Nanobody design against a Streptomyces DJ-1/PfpI family protein

Target, a DJ-1/PfpI family protein from Streptomyces (possibly a single domain): MNRPVPTHRIALLAFPGIRAFDVSVITEVWGVDRTDRGVPAFELRRVAAGPAPVPMRGGLALTPDRTLAWLPRAGLVLVPGLDEHTAPAPEPVLAALRRAHARGTAIAALCGGAFTLAQAGLLDGRR

Starting nanobody, numbered sequentially along the chain: DVQLVESGGGLVQAGGSLGLSCAASGTFLMTILMGWYRQAPGKQREMVATSPIFFAPDYADSAKGRFTISRDNAKNTVYLQMNSLKPEDTAVYYCNYLVLGASLTVDSYWGQGTQVTVSS

Computed backbone of the complex, before any changes:
Amino acid sequence: MNRPVPTHRIALLAFPGIRAFDVSVITEVWGVDRTDRGVPAFELRRVAAGPAPVPMRGGLALTPDRTLAWLPRAGLVLVPGLDEHTAPAPEPVLAALRRAHARGTAIAALCGGAFTLAQAGLLDGRR
Amino acid sequence: DVQLVESGGGLVQAGGSLGLSCAASGTFLMTILMGWYRQAPGKQREMVATSPIFFAPDYADSAKGRFTISRDNAKNTVYLQMNSLKPEDTAVYYCNYLVLGASLTVDSYWGQGTQVTVSS
Repeated sequence: MNRPVPTHRIALLAFPGIRAFDVSVITEVWGVDRTDRGVPAFELRRVAAGPAPVPMRGGLALTPDRTLAWLPRAGLVLVPGLDEHTAPAPEPVLAALRRAHARGTAIAALCGGAFTLAQAGLLDGRR
Repeated sequence: DVQLVESGGGLVQAGGSLGLSCAASGTFLMTILMGWYRQAPGKQREMVATSPIFFAPDYADSAKGRFTISRDNAKNTVYLQMNSLKPEDTAVYYCNYLVLGASLTVDSYWGQGTQVTVSS
């Protein structure tokens, strides 16, 4: 299929133990439609291994809207930071990340450090 | 508060070149997108080129192959190199920054615009 104007597709990887704060920042930055201001359209999808809600601390849960099969459609994969002592990500998620990396898909990991870098005035565009 | 300072506009002959720059100052956490837009008299403002964080730049069809957006993140500055200029490129050019502010809100800031006039 020929696409004359690329879509900026972003996968937020969701699995148990991801930090709700990181999810909120990702959603605010890329999940709000600002095209009426001339900003390019971003397509943010919450991508998980299955349809079950993804638990987070504080009684919160994230509802996925795509499975890992969608990842090849994404131009950017965002990995939220994890709460301390969280179990490892499920193997299907890790395998999907390895495949995305092999395809050359941009992958950015968000953790407490990413927010610290922003607060210290270290500039955008680094990744 | 974020302030944008544009420079580089002016009068140029068709076929010529101009470089625009736009520097951001003020306090913010992250630049999400930097871009150039233009508005000709009687027309709506249109995208010329944008540089979103983590993605390659996007160009309007009218700019592809002639214009190049670039950025210097250390200086919070975005550039637009315009080559092979045509009279239909005549417009006021605006830079725009979409930023994540210190209060964790996303805000858009615009420059005052710089006139580019291409004579035949």

Every structure and effect described here is computed, and none has been confirmed by experiment.

Round 1 makes P52V in CDR2 of the starting binder, and predicted binding goes up. Pro52 rests against the target's Phe42 alone, whereas Val52 also reaches His8 and Trp30. The pose shifts and binder Ile32 picks up Trp30, while Met30, Phe54 and Phe55 lose touch with target Val29, Trp30 and Phe42, respectively. A branched nonpolar side chain probably fits better among these rings. This variant becomes the current lead.

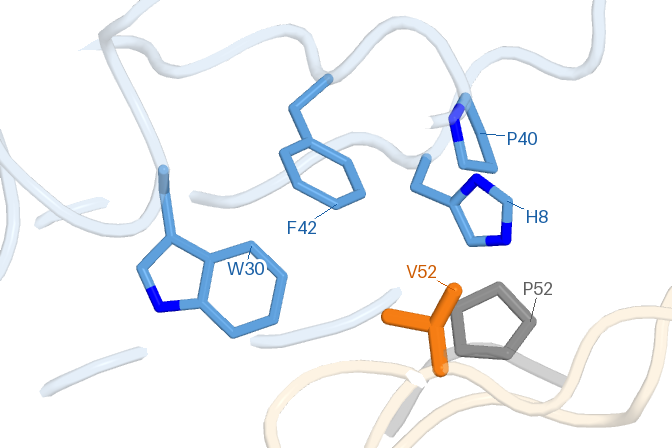
P52V with the old side chain in gray, the new one in orange, and target His8, Trp30, Pro40 and Phe42 in blue. In every panel, a dashed line is a polar contact in that particular model; the text counts only contacts that most of the models share.

Round 2 tries D107G in CDR3, after which the binder is expected to bind far less tightly. Asp107 only grazes the target's Arg37, yet with glycine the complex cannot be placed reliably. Losing a negative charge near arginine could matter, as could a floppier loop. The substitution is dropped.

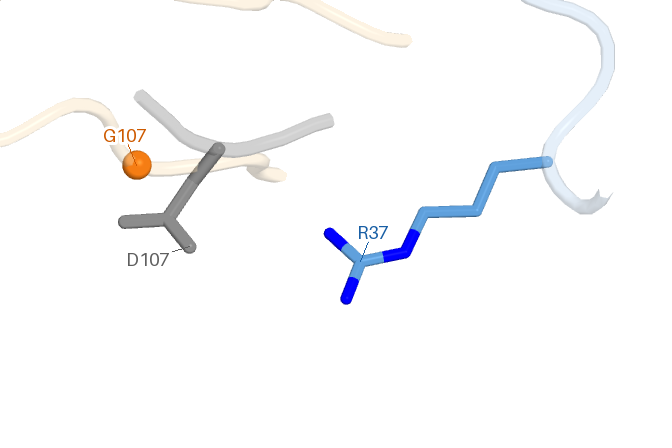
D107G beside target Arg37.

Round 3 combines M30L in CDR1, F54G in CDR2 and A102P in CDR3, and the variant is predicted to perform far worse than the current lead. No dependable pose emerges. Met30 and Ala102 have no lasting target contacts, while Phe54 lies against the target's strand residues Leu76 and Ala108. The missing ring is the obvious suspect, but this round cannot separate the three changes. None is kept.

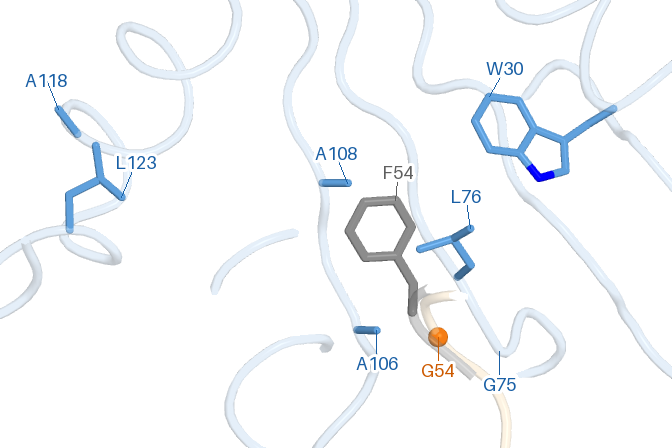
F54G with nearby target residues including Trp30, Leu76 and Ala108.

Round 4 tests F54S alone, which is predicted to lower affinity sharply. Again there is no trustworthy pose. Serine is small and polar, and presumably cannot cover target Leu76 and Ala108 as phenylalanine does. Removing this ring is thus enough to undo the modelled complex, and Phe54 stays.

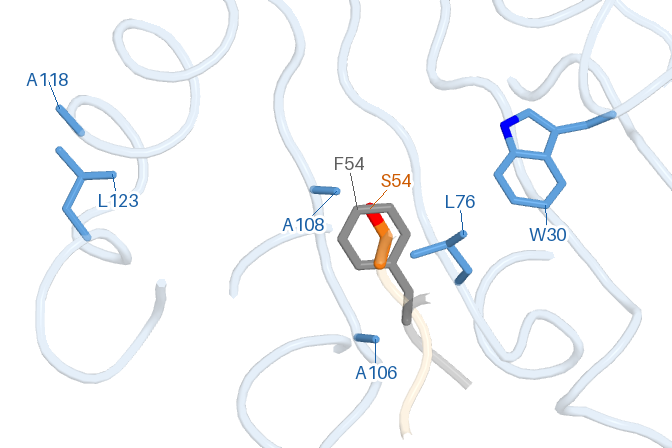
F54S with nearby target residues including Trp30, Leu76 and Ala108.

Round 5 makes I53L in CDR2, and computed binding goes down. Ile53 sits against the target's helical Trp30, which Leu53 merely brushes. Binder Leu104 also loses target Phe21. The two isomers are similarly hydrophobic, so the position of the branch seems to matter. Ile53 is retained.

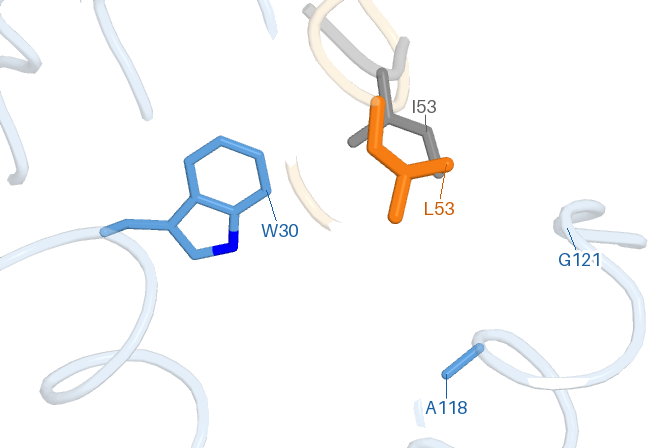
I53L near target Trp30, Ala118 and Gly121.

Round 6 introduces S108A in CDR3, and the binder is expected to bind more tightly. Ser108 lightly touches the target's Arg37. In a shifted pose, the alanine lightly touches both Arg37 and Val39. Shedding a hydroxyl may suit the nonpolar valine, though such faint contacts explain little. The current lead now carries P52V and S108A.

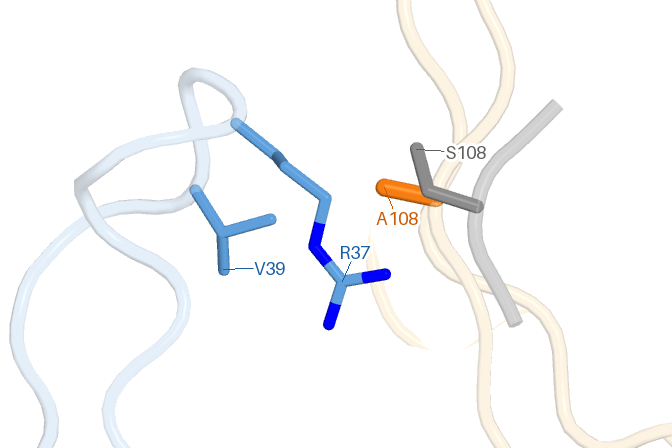
S108A beside target Arg37 and Val39.

In round 7, the CDR3 variant V106P is predicted to perform worse than the current lead. Both valine and proline lie against the target's Glu28, Val29 and Arg34, and binder Leu100 even gains a contact with Val29. The contacts do not explain the decline, although proline's constraint on the backbone might. It is not adopted here.

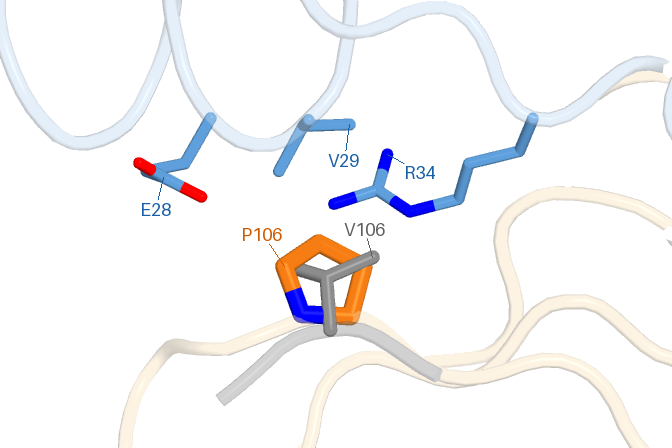
V106P beside target Glu28, Val29 and Arg34.

Round 8 tests A102P by itself, and it is predicted to lower affinity. Neither residue at this CDR3 position holds a contact with the target, and the only addition is binder Trp110 meeting target Arg37. Any cost is probably indirect, through loop shape. Ala102 stays.

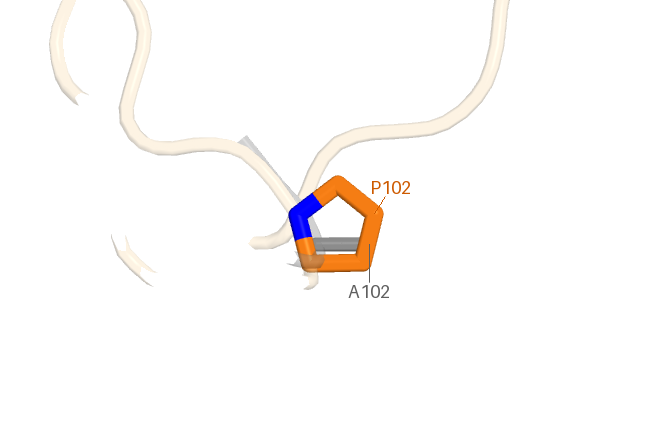
A102P, with no target residue close enough to draw.

Round 9 makes I32F in CDR1, and modelled binding falls steeply. Phe32 touches the same target residues as Ile32, Val29 and Trp30, but binder Val52 loses its hold on Trp30. Binder Leu98 gains a contact with target Arg34, and the backbone of Val106 a hydrogen bond to it, without rescuing the result. The larger ring may crowd the side chains sharing Trp30. The substitution is discarded.

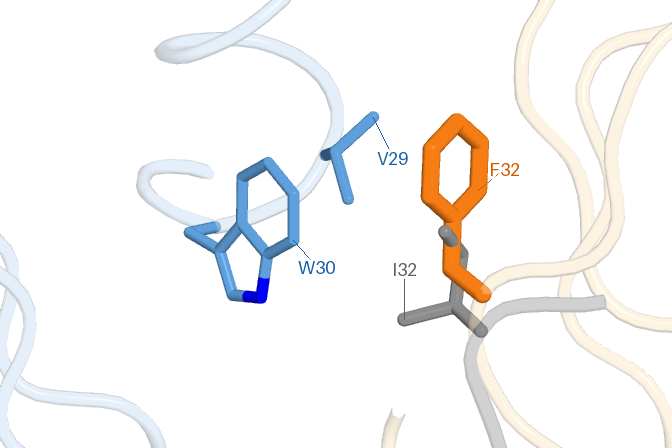
I32F beside target Val29 and Trp30.

Round 10 tries F55Y in CDR2, after which the binder is expected to bind much less tightly. Phe55 nestles among the target's His8, Ile10, Trp30, Gly75 and Leu76. Tyr55 keeps only His8 and Ile10 and adds Phe42 as the pose moves. Binder Phe54 gains target Trp30 and Leu98 gains Arg37, but Ile32 loses Trp30, Leu33 loses Pro40, and framework Tyr37 loses its hydrogen bond to the backbone of Gly38. This largely nonpolar site appears to have no good place for a hydroxyl. Phe55 remains.

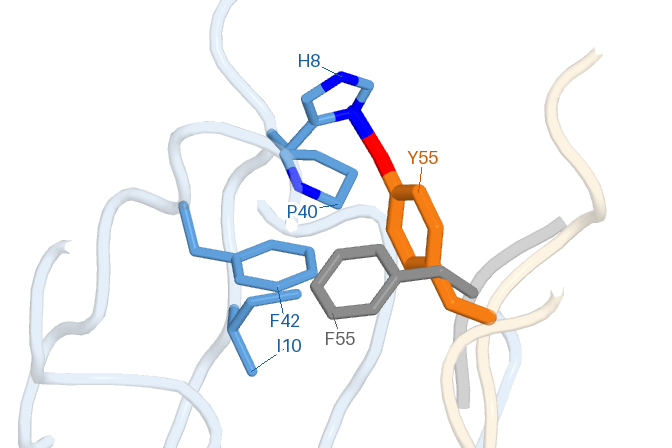
F55Y near target His8, Ile10, Pro40 and Phe42, with the old binder laid onto the new pose.

In round 11, the CDR2 variant A56P is predicted to perform on par with the current lead. Neither alanine nor proline keeps a contact with the target, and the loop seems to tolerate the stiffer backbone. The lead is unchanged.

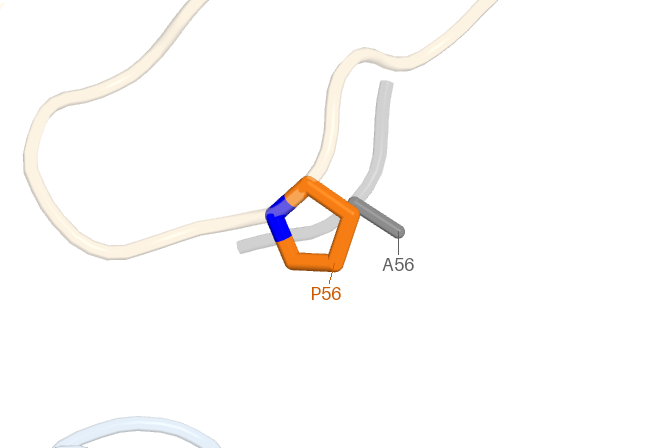
A56P, with no target residue within drawing range.

Round 12 tests V106N, which is predicted to lower affinity greatly. Asn106 hydrogen-bonds to the target's Glu28 and Arg34 and still leans on Arg34, but gives up valine's snug fit against Glu28 and Val29. The pose shifts, with binder Leu98 gaining target Arg34, Leu100 gaining Val29 and Leu104 losing Phe21. The new hydrogen bonds apparently do not repay the lost nonpolar contact and the cost of taking an amide out of water. Asparagine is not kept.

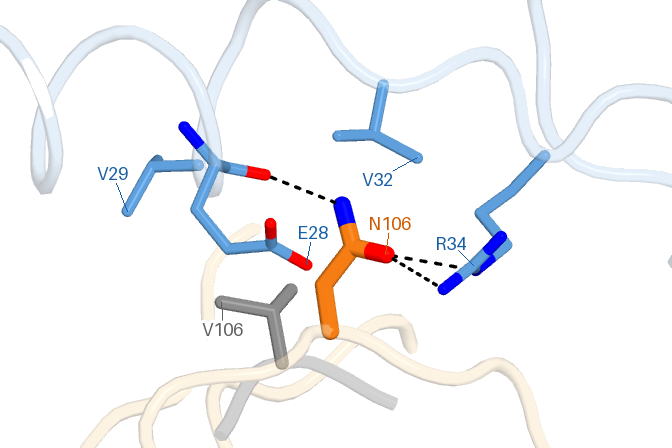
V106N near target Glu28, Val29, Val32 and Arg34.

Round 13 makes L104F in CDR3, and predicted binding stays about where it is. Both side chains rest on the target's helical Phe21. Either hydrophobe seems adequate, with no evident bonus for pairing two rings. The lead keeps Leu104.

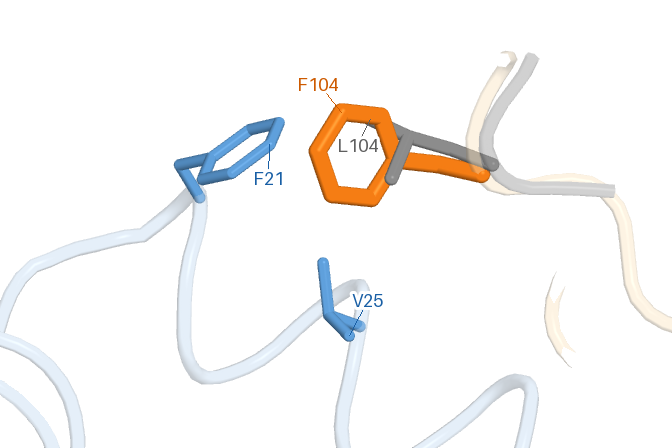
L104F beside target Phe21 and Val25.

Round 14 introduces V106I, and the binder is expected to bind far more weakly. Valine fits against the target's Glu28, Val29 and Arg34, but one extra carbon leaves no credible pose. Together with the asparagine and proline results, this suggests that the position is sensitive to shape as well as polarity. The substitution is set aside.

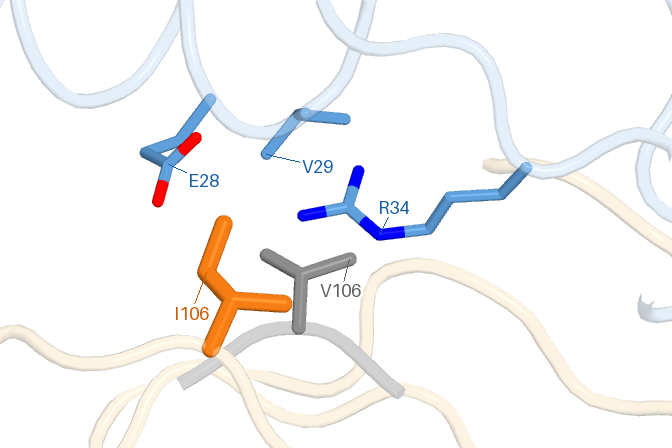
V106I near target Glu28, Val29 and Arg34.

Round 15 combines A56P in CDR2 with L98Y and V106P in CDR3, and the variant is predicted to perform better than the current lead. Leu98 touches the target's Val39 and Phe42. Tyr98 keeps both, extends to Val29 and Arg34, and hydrogen-bonds to Arg34 and the backbone of Val29. Pro106 stays against Glu28 and Val29 but leaves Arg34, and Pro56 has no lasting contact. Elsewhere, binder Leu100 gains target Val29, Trp110 gains Gly38, and the backbone of binder Ala108 hydrogen-bonds to Arg37.

Tyrosine suits a spot where nonpolar side chains border polar groups. Since A56P alone is neutral and V106P alone unfavorable in the predictions, Tyr98 is the likeliest contributor. It is not tested alone, however, and may depend on the prolines. All three substitutions enter the current lead.

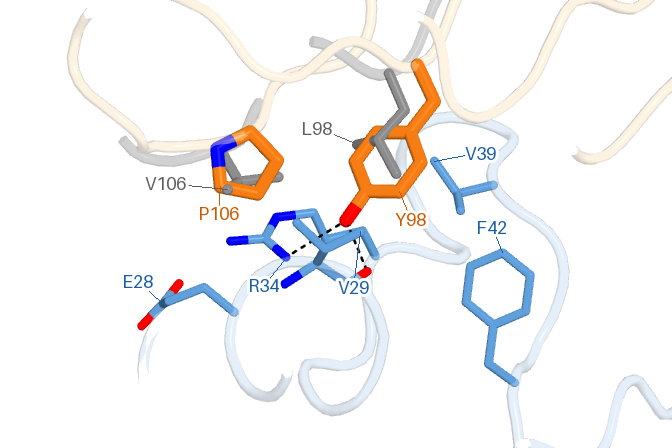
L98Y and V106P with target Glu28, Val29, Arg34, Val39 and Phe42.

Round 16 tests F55L, which is predicted to lower affinity substantially. In this lead, Phe55 touches the target's His8, Ile10, Gly75 and Leu76, while Leu55 keeps only His8. The pose shifts and binder Phe54 gains target Leu78, but Val52 loses His8 and Trp30, and Ile53 loses Trp30. With tyrosine also disfavored, the site seems to need the size and flatness of an unsubstituted ring. Phe55 stays.

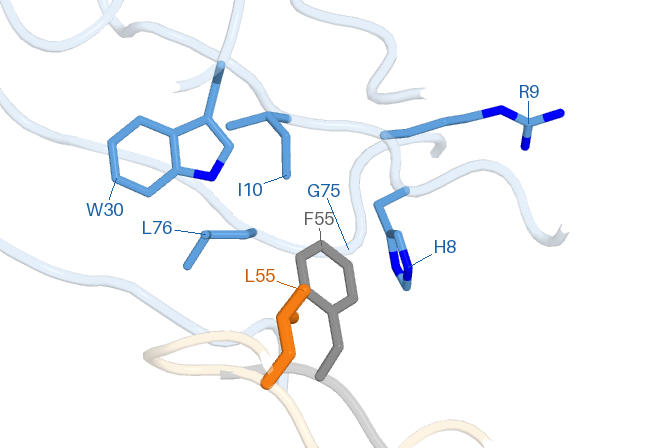
F55L with nearby target residues including His8, Ile10, Gly75 and Leu76.

Round 17 makes M30L alone in CDR1, and computed binding is essentially unchanged. The pose moves, but neither side chain engages the target consistently. This makes M30L an unlikely cause of the round 3 result, although the background differs. Met30 is retained.

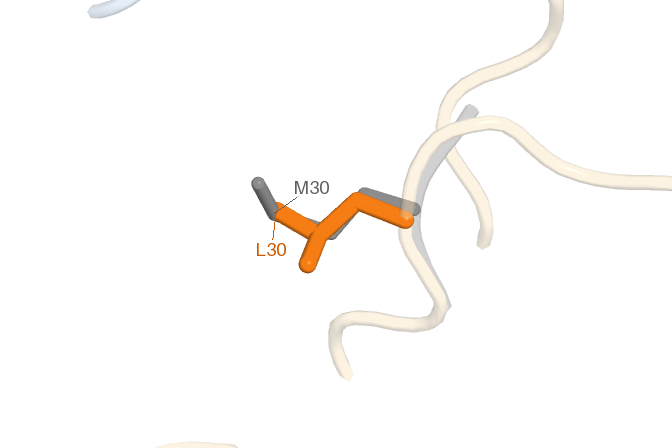
M30L, with no target residue near enough to show.

Round 18 combines L33P in CDR1, F55V in CDR2 and P106D in CDR3, after which the binder is expected to bind far less tightly. No reliable pose is found. The changes remove leucine from the target's Pro40, take the ring away from His8, Ile10, Gly75 and Leu76, and put a negative charge where proline meets Glu28 and Val29. Each could be harmful, and their effects cannot be separated. None is carried forward.

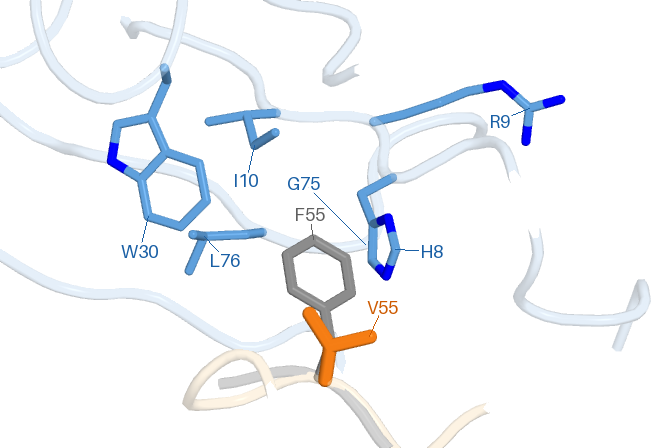
F55V near target His8, Ile10, Gly75 and Leu76, with the variant laid onto the earlier design's pose.

The best design overall is the round 15 lead, carrying P52V, A56P, L98Y, V106P and S108A. It is predicted to bind far better than the starting nanobody, with moderate confidence in the modelled interface.

Final sequence: DVQLVESGGGLVQAGGSLGLSCAASGTFLMTILMGWYRQAPGKQREMVATSVIFFPPDYADSAKGRFTISRDNAKNTVYLQMNSLKPEDTAVYYCNYYVLGASLTPDAYWGQGTQVTVSS

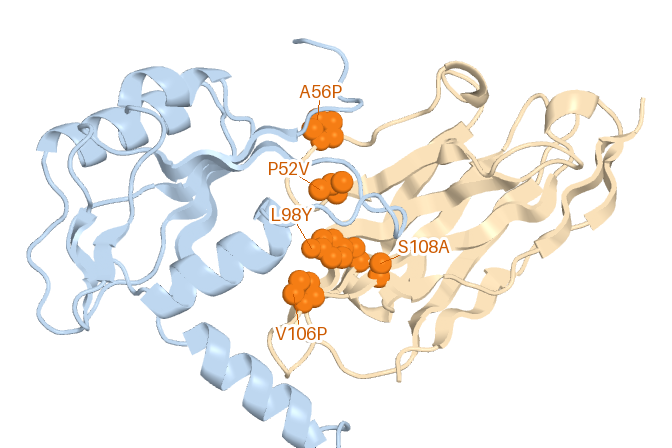
The whole final complex, with the target in pale blue, the binder in pale orange and the side chains that differ from the start as orange spheres.

Against this target, the predictions favor a closely fitted hydrophobic CDR2. Binder Phe54 covers target Leu76 and Ala108, and Phe55 fills the site at His8, Ile10, Gly75 and Leu76. Branched aliphatic side chains, Val52 and Ile53 together with Ile32 from CDR1, surround the target's Trp30. Binder Leu33 on target Pro40, and the hydrogen bonds from Asp58 to His8 and Tyr37 to Gly38, are present in both the starting and final models but are not tested individually.

In CDR3, the predictions favor mixed chemistry. Binder Tyr98 spans target Val29, Arg34, Val39 and Phe42, in combination with a compact Pro106 against Glu28 and Val29. Target Arg37 forms a salt bridge with binder Asp107 in the final model, along with hydrogen bonds involving binder Ala108 and Trp110. Leucine and phenylalanine at binder position 104 serve about equally on target Phe21, and positions 30 and 56 tolerate the changes tried.

The predictions disfavor removing the ring at binder position 54, replacing Phe55 even with tyrosine or leucine, enlarging Ile32, rebranching Ile53, placing proline at 102, and exchanging Asp107 for glycine. At 106, they disfavor asparagine and isoleucine, and proline without its companion substitutions. Throughout, they favor side chains that fit while preserving their neighbors' contacts, and extra bulk or hydrogen bonds alone are not enough.